The starting design was a 77-residue minibinder directed at a Clp ATPase C-terminal domain-containing protein from Chlamydiia.

Target sequence: MFSQDGVKLDFTEDALKAVAKKAIDAGTGARALRMILENSLSDLMFDIPSDETVKEVLIEKETIADGKDPVVKRDDTKKIA

Starting binder sequence: SERDKERFRELLEKIASAPSREEGMRYAREIKANPAMAKALKLFIDYLVRLRNFLRKEGEKEFAKALNNLIEIMREA

Predicted structure:
């Protein structure tokens, strides 16, 4: 219909800090960039759009550090439709 | 598909390792030509932008600049 069909992706500040720390600890320059691109988030970003019911995804520190599943909010009207 | 997901990972790695902006752009264009990968890329760019903004706020200027160059490649392709 209109602008509400997109997925809202959010990160806690601690999650962003955890990503940044991992990348910096991996090295500098290209090595840090590869860490950012090679983490499990690429798979998540691929999988989110395939579930039409997902409206919001929140990435927490534990998602980055421990592999915890992200917090997902769903649109019940999309499930019905 | 699982093949598209694997290719998405592979193409992201190729962009990160690309020896030139032009080569990175070629990989990004391949992502955008595939509808499933293009949707994933939009979310992935949003992630990178948020990380870039965080790095700028934390004073990681060189890292933020390097990340911004990748974002521009992905957006401009």
């Amino acid at each position: 219909m209109f602008s509400q069909d997109g997925v809202k992706l959010d990160f806690t500040e601690d999650a962003l800090k955890a990503v940044a720390k991992k990348a910096i600890d991996a090295g500098t320059g290209a090595r840090a960039l590869r860490m950012i691109l090679e983490n499990s988030l690429s798979d998540l970003m691929f999988d989110i759009p395939s579930d039409e019911t997902v409206k919001e995804v929140l990435i927490e520190k534990e998602t980055i550090a421990d592999g915890k599943d992200p917090v997902v909010k769903r649109d019940d009207t999309k499930k019905i439709a | 598909s699982e093949r598209d997901k694997e290719r998405f990972r592979e193409l992201l790695e190729k962009i990160a390792s690309a020896p030139s902006r032009e080569e990175g752009m070629r990989y990004a264009r391949e992502i955008k030509a595939n509808p499933a990968m293009a949707k994933a890329l939009k979310l992935f760019i949003d992630y990178l932008v948020r990380l870039r903004n965080f790095l700028r706020k934390e004073g990681e200027k060189e890292f933020a600049k390097a990340l911004n160059n990748l974002i521009e490649i992905m957006r401009e392709a």

Every structure and binding effect described here was computed, and none was measured.

The binder's third helix lay across a largely hydrophobic stretch of the target, with Leu43, Phe44, Tyr47, Leu51 and Phe54 facing a surface that ran from the target's Pro49 and Met45 past Ile36 to Leu16 and Ala20. The first helix rested on the target's Phe46 and formed salt bridges with its Asp43 and Asp47. The fourth helix covered the target's Leu33 and Leu37. Each candidate was made from the best design so far, called the baseline, and compared with it.

## Candidate 1: Phe63Asn

The binder's Phe63, in the fourth helix, packed against the target's Ala23, Ile24, Ala32, Leu33 and Ile36. Replacing it with asparagine left predicted binding about the same, and the baseline stayed. Asn63 only grazed the target's Ile24, Ala32 and Gly27 to Gly29 loop. Losing so much packing at no evident cost suggested that the phenyl ring was not essential.

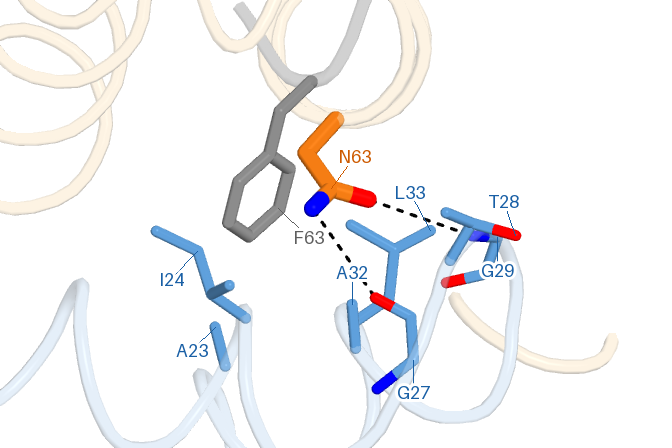
Phe63Asn near the target's Ile24, Gly27 and Ala32, with the old side chain in gray, the new one in orange and target residues in blue. Dashes in these pictures mark polar contacts in a single prediction; the text goes by what most predictions agree on, which may be fewer bonds.

## Candidate 2: Leu67Val

One turn along, the binder's Leu67 rested on the target's Leu33. With valine there, the candidate ranked level with the baseline and was not kept. Val67 made only glancing contact with the target's Leu33 and Ile36, so close packing from this position probably contributed little.

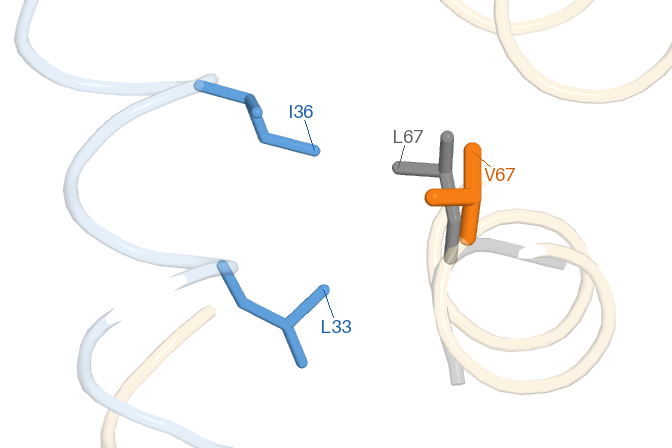
Leu67Val beside the target's Leu33 and Ile36.

## Candidate 3: Ser1Trp, Leu43Met and Lys57Asn

The binder's Ser1 brushed the target's Phe46, Leu43 packed on its Met45, Ile48 and Pro49, and Lys57 formed a salt bridge with its Glu13. Together, the three substitutions gave a much poorer predicted binder, which was dropped.

Trp1 packed on the target's Phe46 and Ser50 and hydrogen-bonded to its Asp47, while Met43 added the target's Leu9 to the old contacts. However, Asn57 lost the salt bridge, and the binder's Tyr47 lost its hydrogen bonds. Those losses may have outweighed the additions, though no single substitution could be blamed.

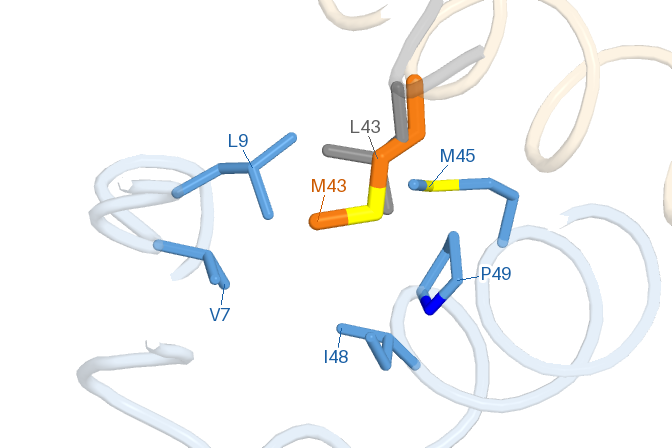
Leu43Met among the target's Leu9, Met45, Ile48 and Pro49.

## Candidate 4: Ala40His

The binder's Ala40, in the third helix, set its methyl group against the target's Phe46. Histidine here was predicted to diminish binding and was not adopted. His40 reached the target's Pro49 as well as Phe46, but the binder's Ala36 lost Phe46 and its Phe8 lost the target's Ser42. The ring may have crowded a closely fitted spot.

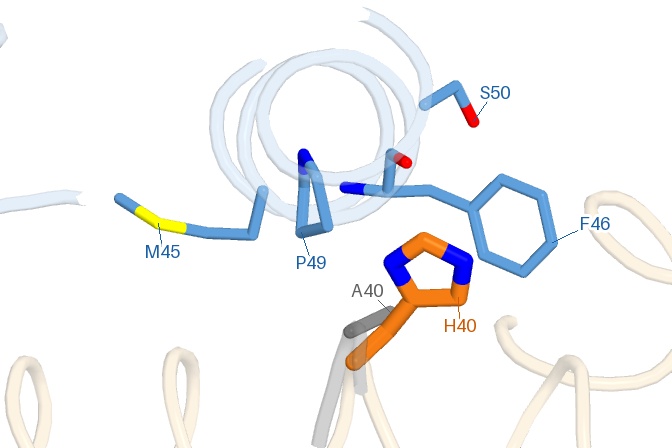
Ala40His next to the target's Met45, Phe46 and Pro49.

## Candidate 5: Phe63Tyr

This substitution added a hydroxyl to the binder ring that lay among the target's Ala23, Ile24, Ala32, Leu33 and Ile36. The candidate was a better predicted binder and became the baseline. Tyr63 packed less widely, on the target's Ile24 and Ala32, but hydrogen-bonded to the backbone of its Gly27. Tyrosine probably suited this boundary between helix and loop by offering both a nonpolar face and a polar tip.

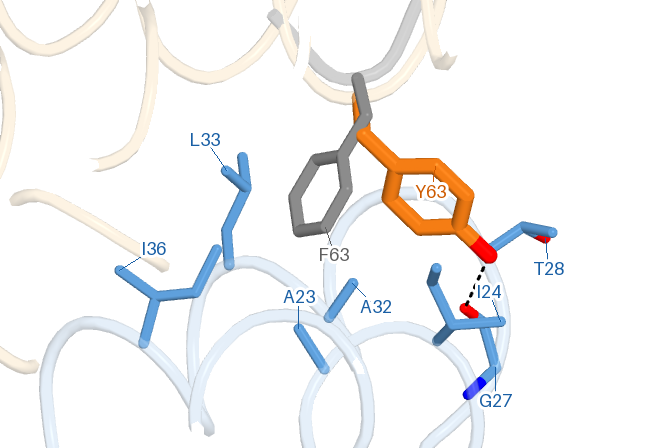
Phe63Tyr with the target's Ile24, Gly27 and Ala32.

## Candidate 6: Leu55Pro

The binder's Leu55, late in the third helix, made only slight contact with the target's Ala20. Proline brought a large predicted loss and was discarded. Pro55 had no stable contact with the target, and further back the binder's Leu48 lost the target's Leu37. Proline lacks the amide hydrogen that a helix needs, so it probably distorted the main binding helix.

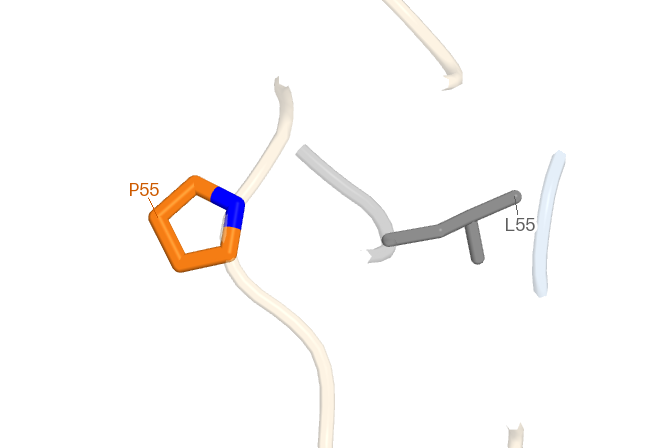
Leu55Pro, with the old binder laid onto the new pose and no target residue near enough to be drawn.

## Candidate 7: Tyr47Val

The binder's Tyr47 packed on the target's Phe11, Val19, Ile36 and Leu41, and hydrogen-bonded to its Asn39 and the backbone of Ile36. The valine candidate ranked far worse, so tyrosine stayed. Val47 touched only the target's Phe11 and Met45. A short, branched side chain presumably could neither fill the pocket nor satisfy its polar groups.

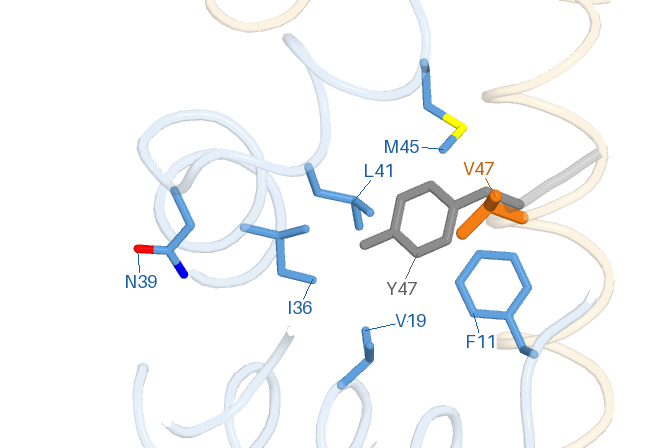
Tyr47Val amid the target's Phe11, Val19, Ile36, Asn39, Leu41 and Met45.

## Candidate 8: Phe44Met

The binder's Phe44, in the third helix, lay against the target's Leu37, Ser42 and Met45. Methionine was predicted to boost binding and joined Tyr63 in the baseline. Met44 touched the same target residues, so the contacts did not explain the gain. Its flexible chain may simply have fitted the surface more comfortably than a rigid ring.

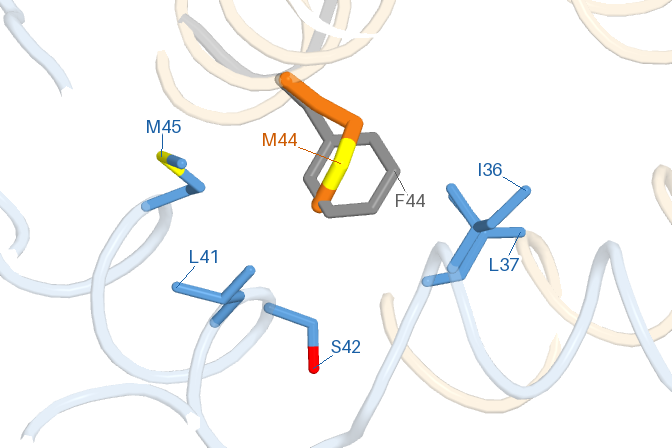
Phe44Met against the target's Leu37, Ser42 and Met45.

## Candidate 9: Asp46Glu, Leu51Phe and Leu55Phe

In the binder's third helix, Asp46 grazed the target's Leu9, Leu51 packed on its Leu16, Val19 and Ile36, and Leu55 skimmed its Ala20. The combination ranked worse and was set aside.

Glu46 remained marginal, both new phenylalanines packed on the target's Ala20, and the binder's Glu60 lost the target's Ile24. Two rings a turn apart may have been too bulky, but their separate effects were unknown.

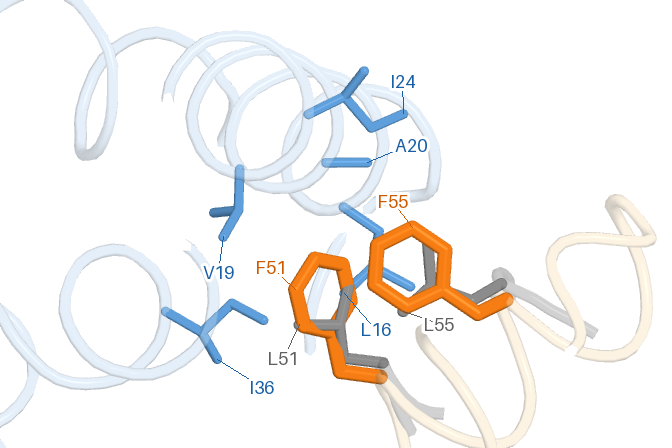
Leu51Phe and Leu55Phe near the target's Leu16, Val19, Ala20 and Ile36.

## Candidate 10: Tyr63Asp

The binder's Tyr63 lay on the target's Ile24 and Ala32 and bonded to the Gly27 backbone. Aspartate made a poorer predicted binder, and the baseline held. Asp63 merely brushed the target's Ile24, and the hydrogen bond was gone. Since the similarly small asparagine had matched phenylalanine, the loss probably reflected that missing bond, or the added charge, more than the missing ring.

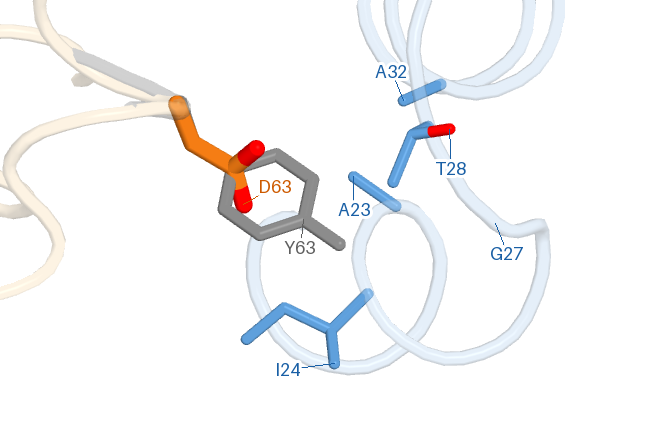
Tyr63Asp near the target's Ile24, Gly27 and Ala32.

## Candidate 11: Ala40Gly

Glycine removed the methyl group with which the binder's Ala40 touched the target's Phe46. Predicted binding was essentially unchanged, and alanine was retained. Gly40 sat in light contact with the target's Met45, Phe46 and Pro49. Taken with the histidine result, this suggested that smallness mattered more than the methyl contact.

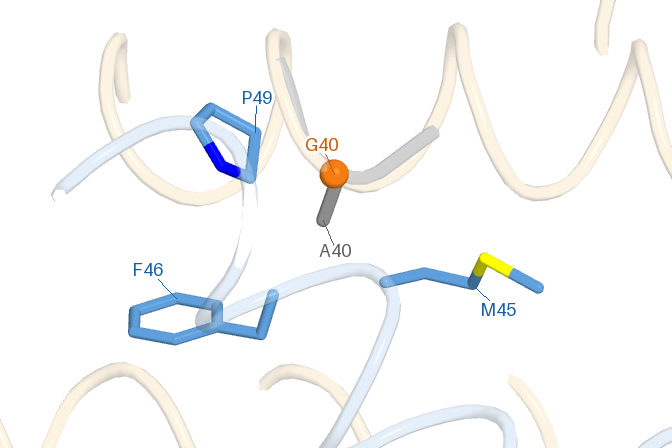
Ala40Gly beside the target's Met45, Phe46 and Pro49.

## Candidate 12: Phe8Trp, Ala16Pro and Ala36Gln

The binder's Phe8 packed on the target's Ser42 and Phe46, Ala16 on its Leu33 and Arg34, and Ala36 on its Phe46. Changing all three produced no clear predicted gain or loss, and none was carried forward.

Trp8 added a hydrogen bond to the target's Ser42 backbone, Gln36 added one to its Ser50, and Pro16 reached its Leu37. The binder's Arg9 stopped packing on the target's Asp43. The effects may have been small or may have cancelled.

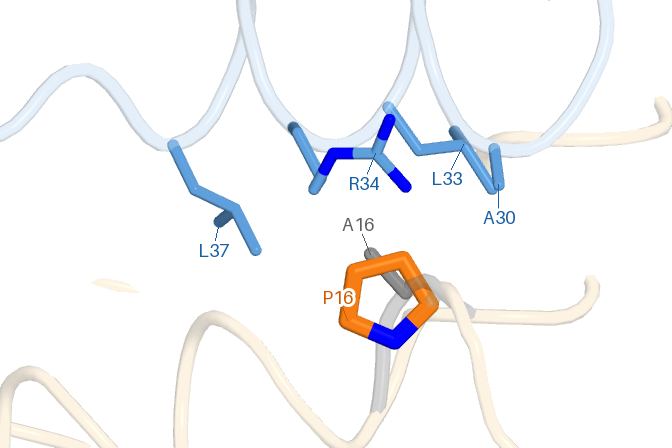
Ala16Pro near the target's Leu33, Arg34 and Leu37.

## Candidate 13: Leu48Ile

The binder's Leu48, midway along the third helix, touched the target's Leu37. Its isomer isoleucine ranked about the same and was not taken up. Ile48 kept that contact, suggesting that either aliphatic shape could serve.

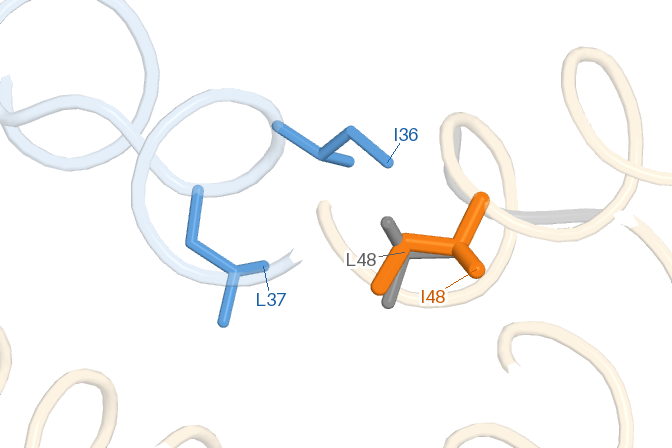
Leu48Ile by the target's Ile36 and Leu37.

## Candidate 14: Ala40Leu

Leucine put a larger nonpolar group where the binder's Ala40 met the target's Phe46. It was predicted to diminish binding sharply and was rejected. Leu40 packed on the target's Phe46 and Pro49, but the binder's Asp4, Phe8 and Arg9 lost packing against the target's Phe46, Ser42 and Asp43, respectively. The added bulk probably nudged the first helix away.

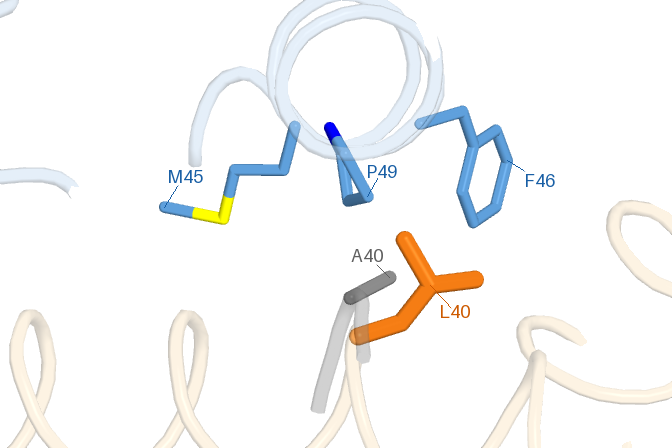
Ala40Leu against the target's Met45, Phe46 and Pro49.

## Candidate 15: Glu13Gln, Arg50Gln and Ala66Arg

The binder's Glu13 lightly touched the target's Arg34 and Asn39. Arg50 formed a salt bridge with the target's Asp10, bonded to its Leu9 backbone and packed on its Phe11, while Ala66 grazed its Leu33. The result was a predicted gain, and all three substitutions entered the baseline.

Gln13 hydrogen-bonded to the backbone of the target's Arg34 and Leu37, and removed a negative charge that had started out near the target's Glu38. Gln50 gave up the salt bridge, but bonded to the backbone of the target's Leu9 and Phe11 and packed on its Leu16. Arg66 only skimmed the target's Gly29 and Leu33. Amide pairing with exposed backbone was a plausible explanation, although no substitution was tested alone.

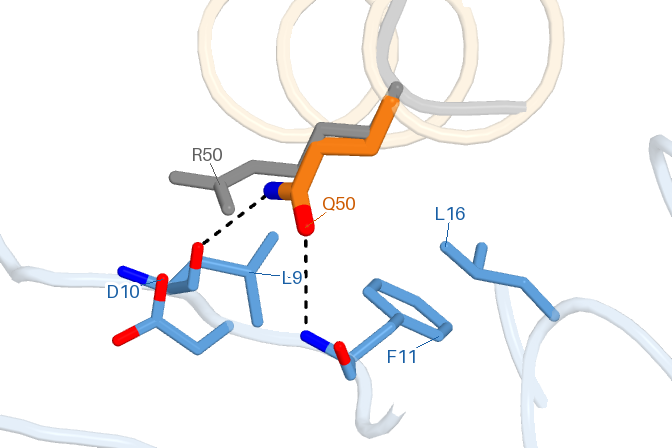
Arg50Gln alongside the target's Leu9, Asp10, Phe11 and Leu16.

## Candidate 16: Ala40Leu

In the updated baseline, the binder's Ala40 still rested on the target's Phe46. Leucine again ranked far worse and was left out. Leu40 reached the target's Pro49 as before, while the binder's Asp4 lost the target's Phe46 and its Lys5 lost packing on the target's Asp43 and Asp47. A second disturbance of the first helix supported the idea of crowding.

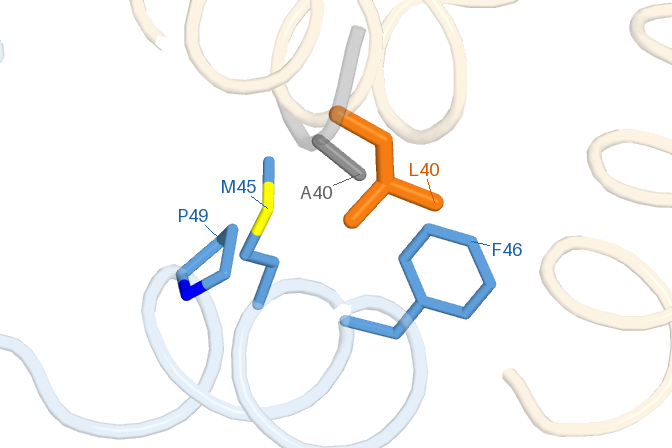
Ala40Leu with the target's Met45, Phe46 and Pro49.

## Candidate 17: Asp46Ile

The binder's Asp46 made only passing contact with the target's Leu9. Isoleucine left predicted binding much as it was and was not kept. Ile46 packed on the target's Phe2, Ser3 and Leu9, but extra contact near the end of the target chain apparently counted for little.

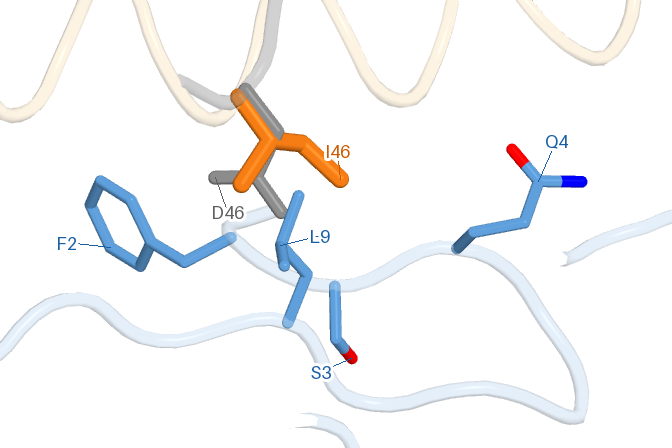
Asp46Ile near the target's Phe2, Ser3 and Leu9.

## The final design

The best design was candidate 15, carrying Glu13Gln, Phe44Met, Arg50Gln, Phe63Tyr and Ala66Arg. It was a far better predicted binder than the starting design, and its interface was modelled with confidence.

Final binder sequence: SERDKERFRELLQKIASAPSREEGMRYAREIKANPAMAKALKLMIDYLVQLRNFLRKEGEKEYAKRLNNLIEIMREA

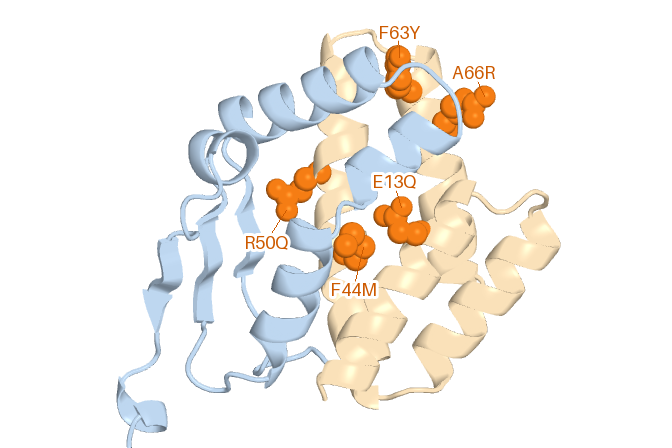
The whole final complex, with the target in pale blue, the binder in pale orange and the side chains that differ from the start as orange spheres.

## What this target wants

The predictions favored an intact third helix laid along the target's hydrophobic surface. On the binder, Tyr47 supplied both pocket filling and a backbone hydrogen bond, and methionine was preferred to phenylalanine at 44. Leu43, Leu51 and Phe54 completed the nonpolar face, while Lys5, Arg9 and Lys57 paired with the target's Asp47, Asp43 and Glu13. Binder position 40 needed to stay small, as alanine or glycine, whereas 46, 48 and 67 tolerated the replacements tried singly.

Around that core, the predictions favored neutral polar groups able to reach the target's backbone: tyrosine at binder position 63 and, less certainly, glutamines at 13 and 50, which arrived together with Arg66. They argued against bulk at 40, valine at 47, proline at 55, aspartate at 63 and, tentatively, paired phenylalanines at 51 and 55. Added contacts often brought no predicted benefit, particularly when they came at the expense of existing ones.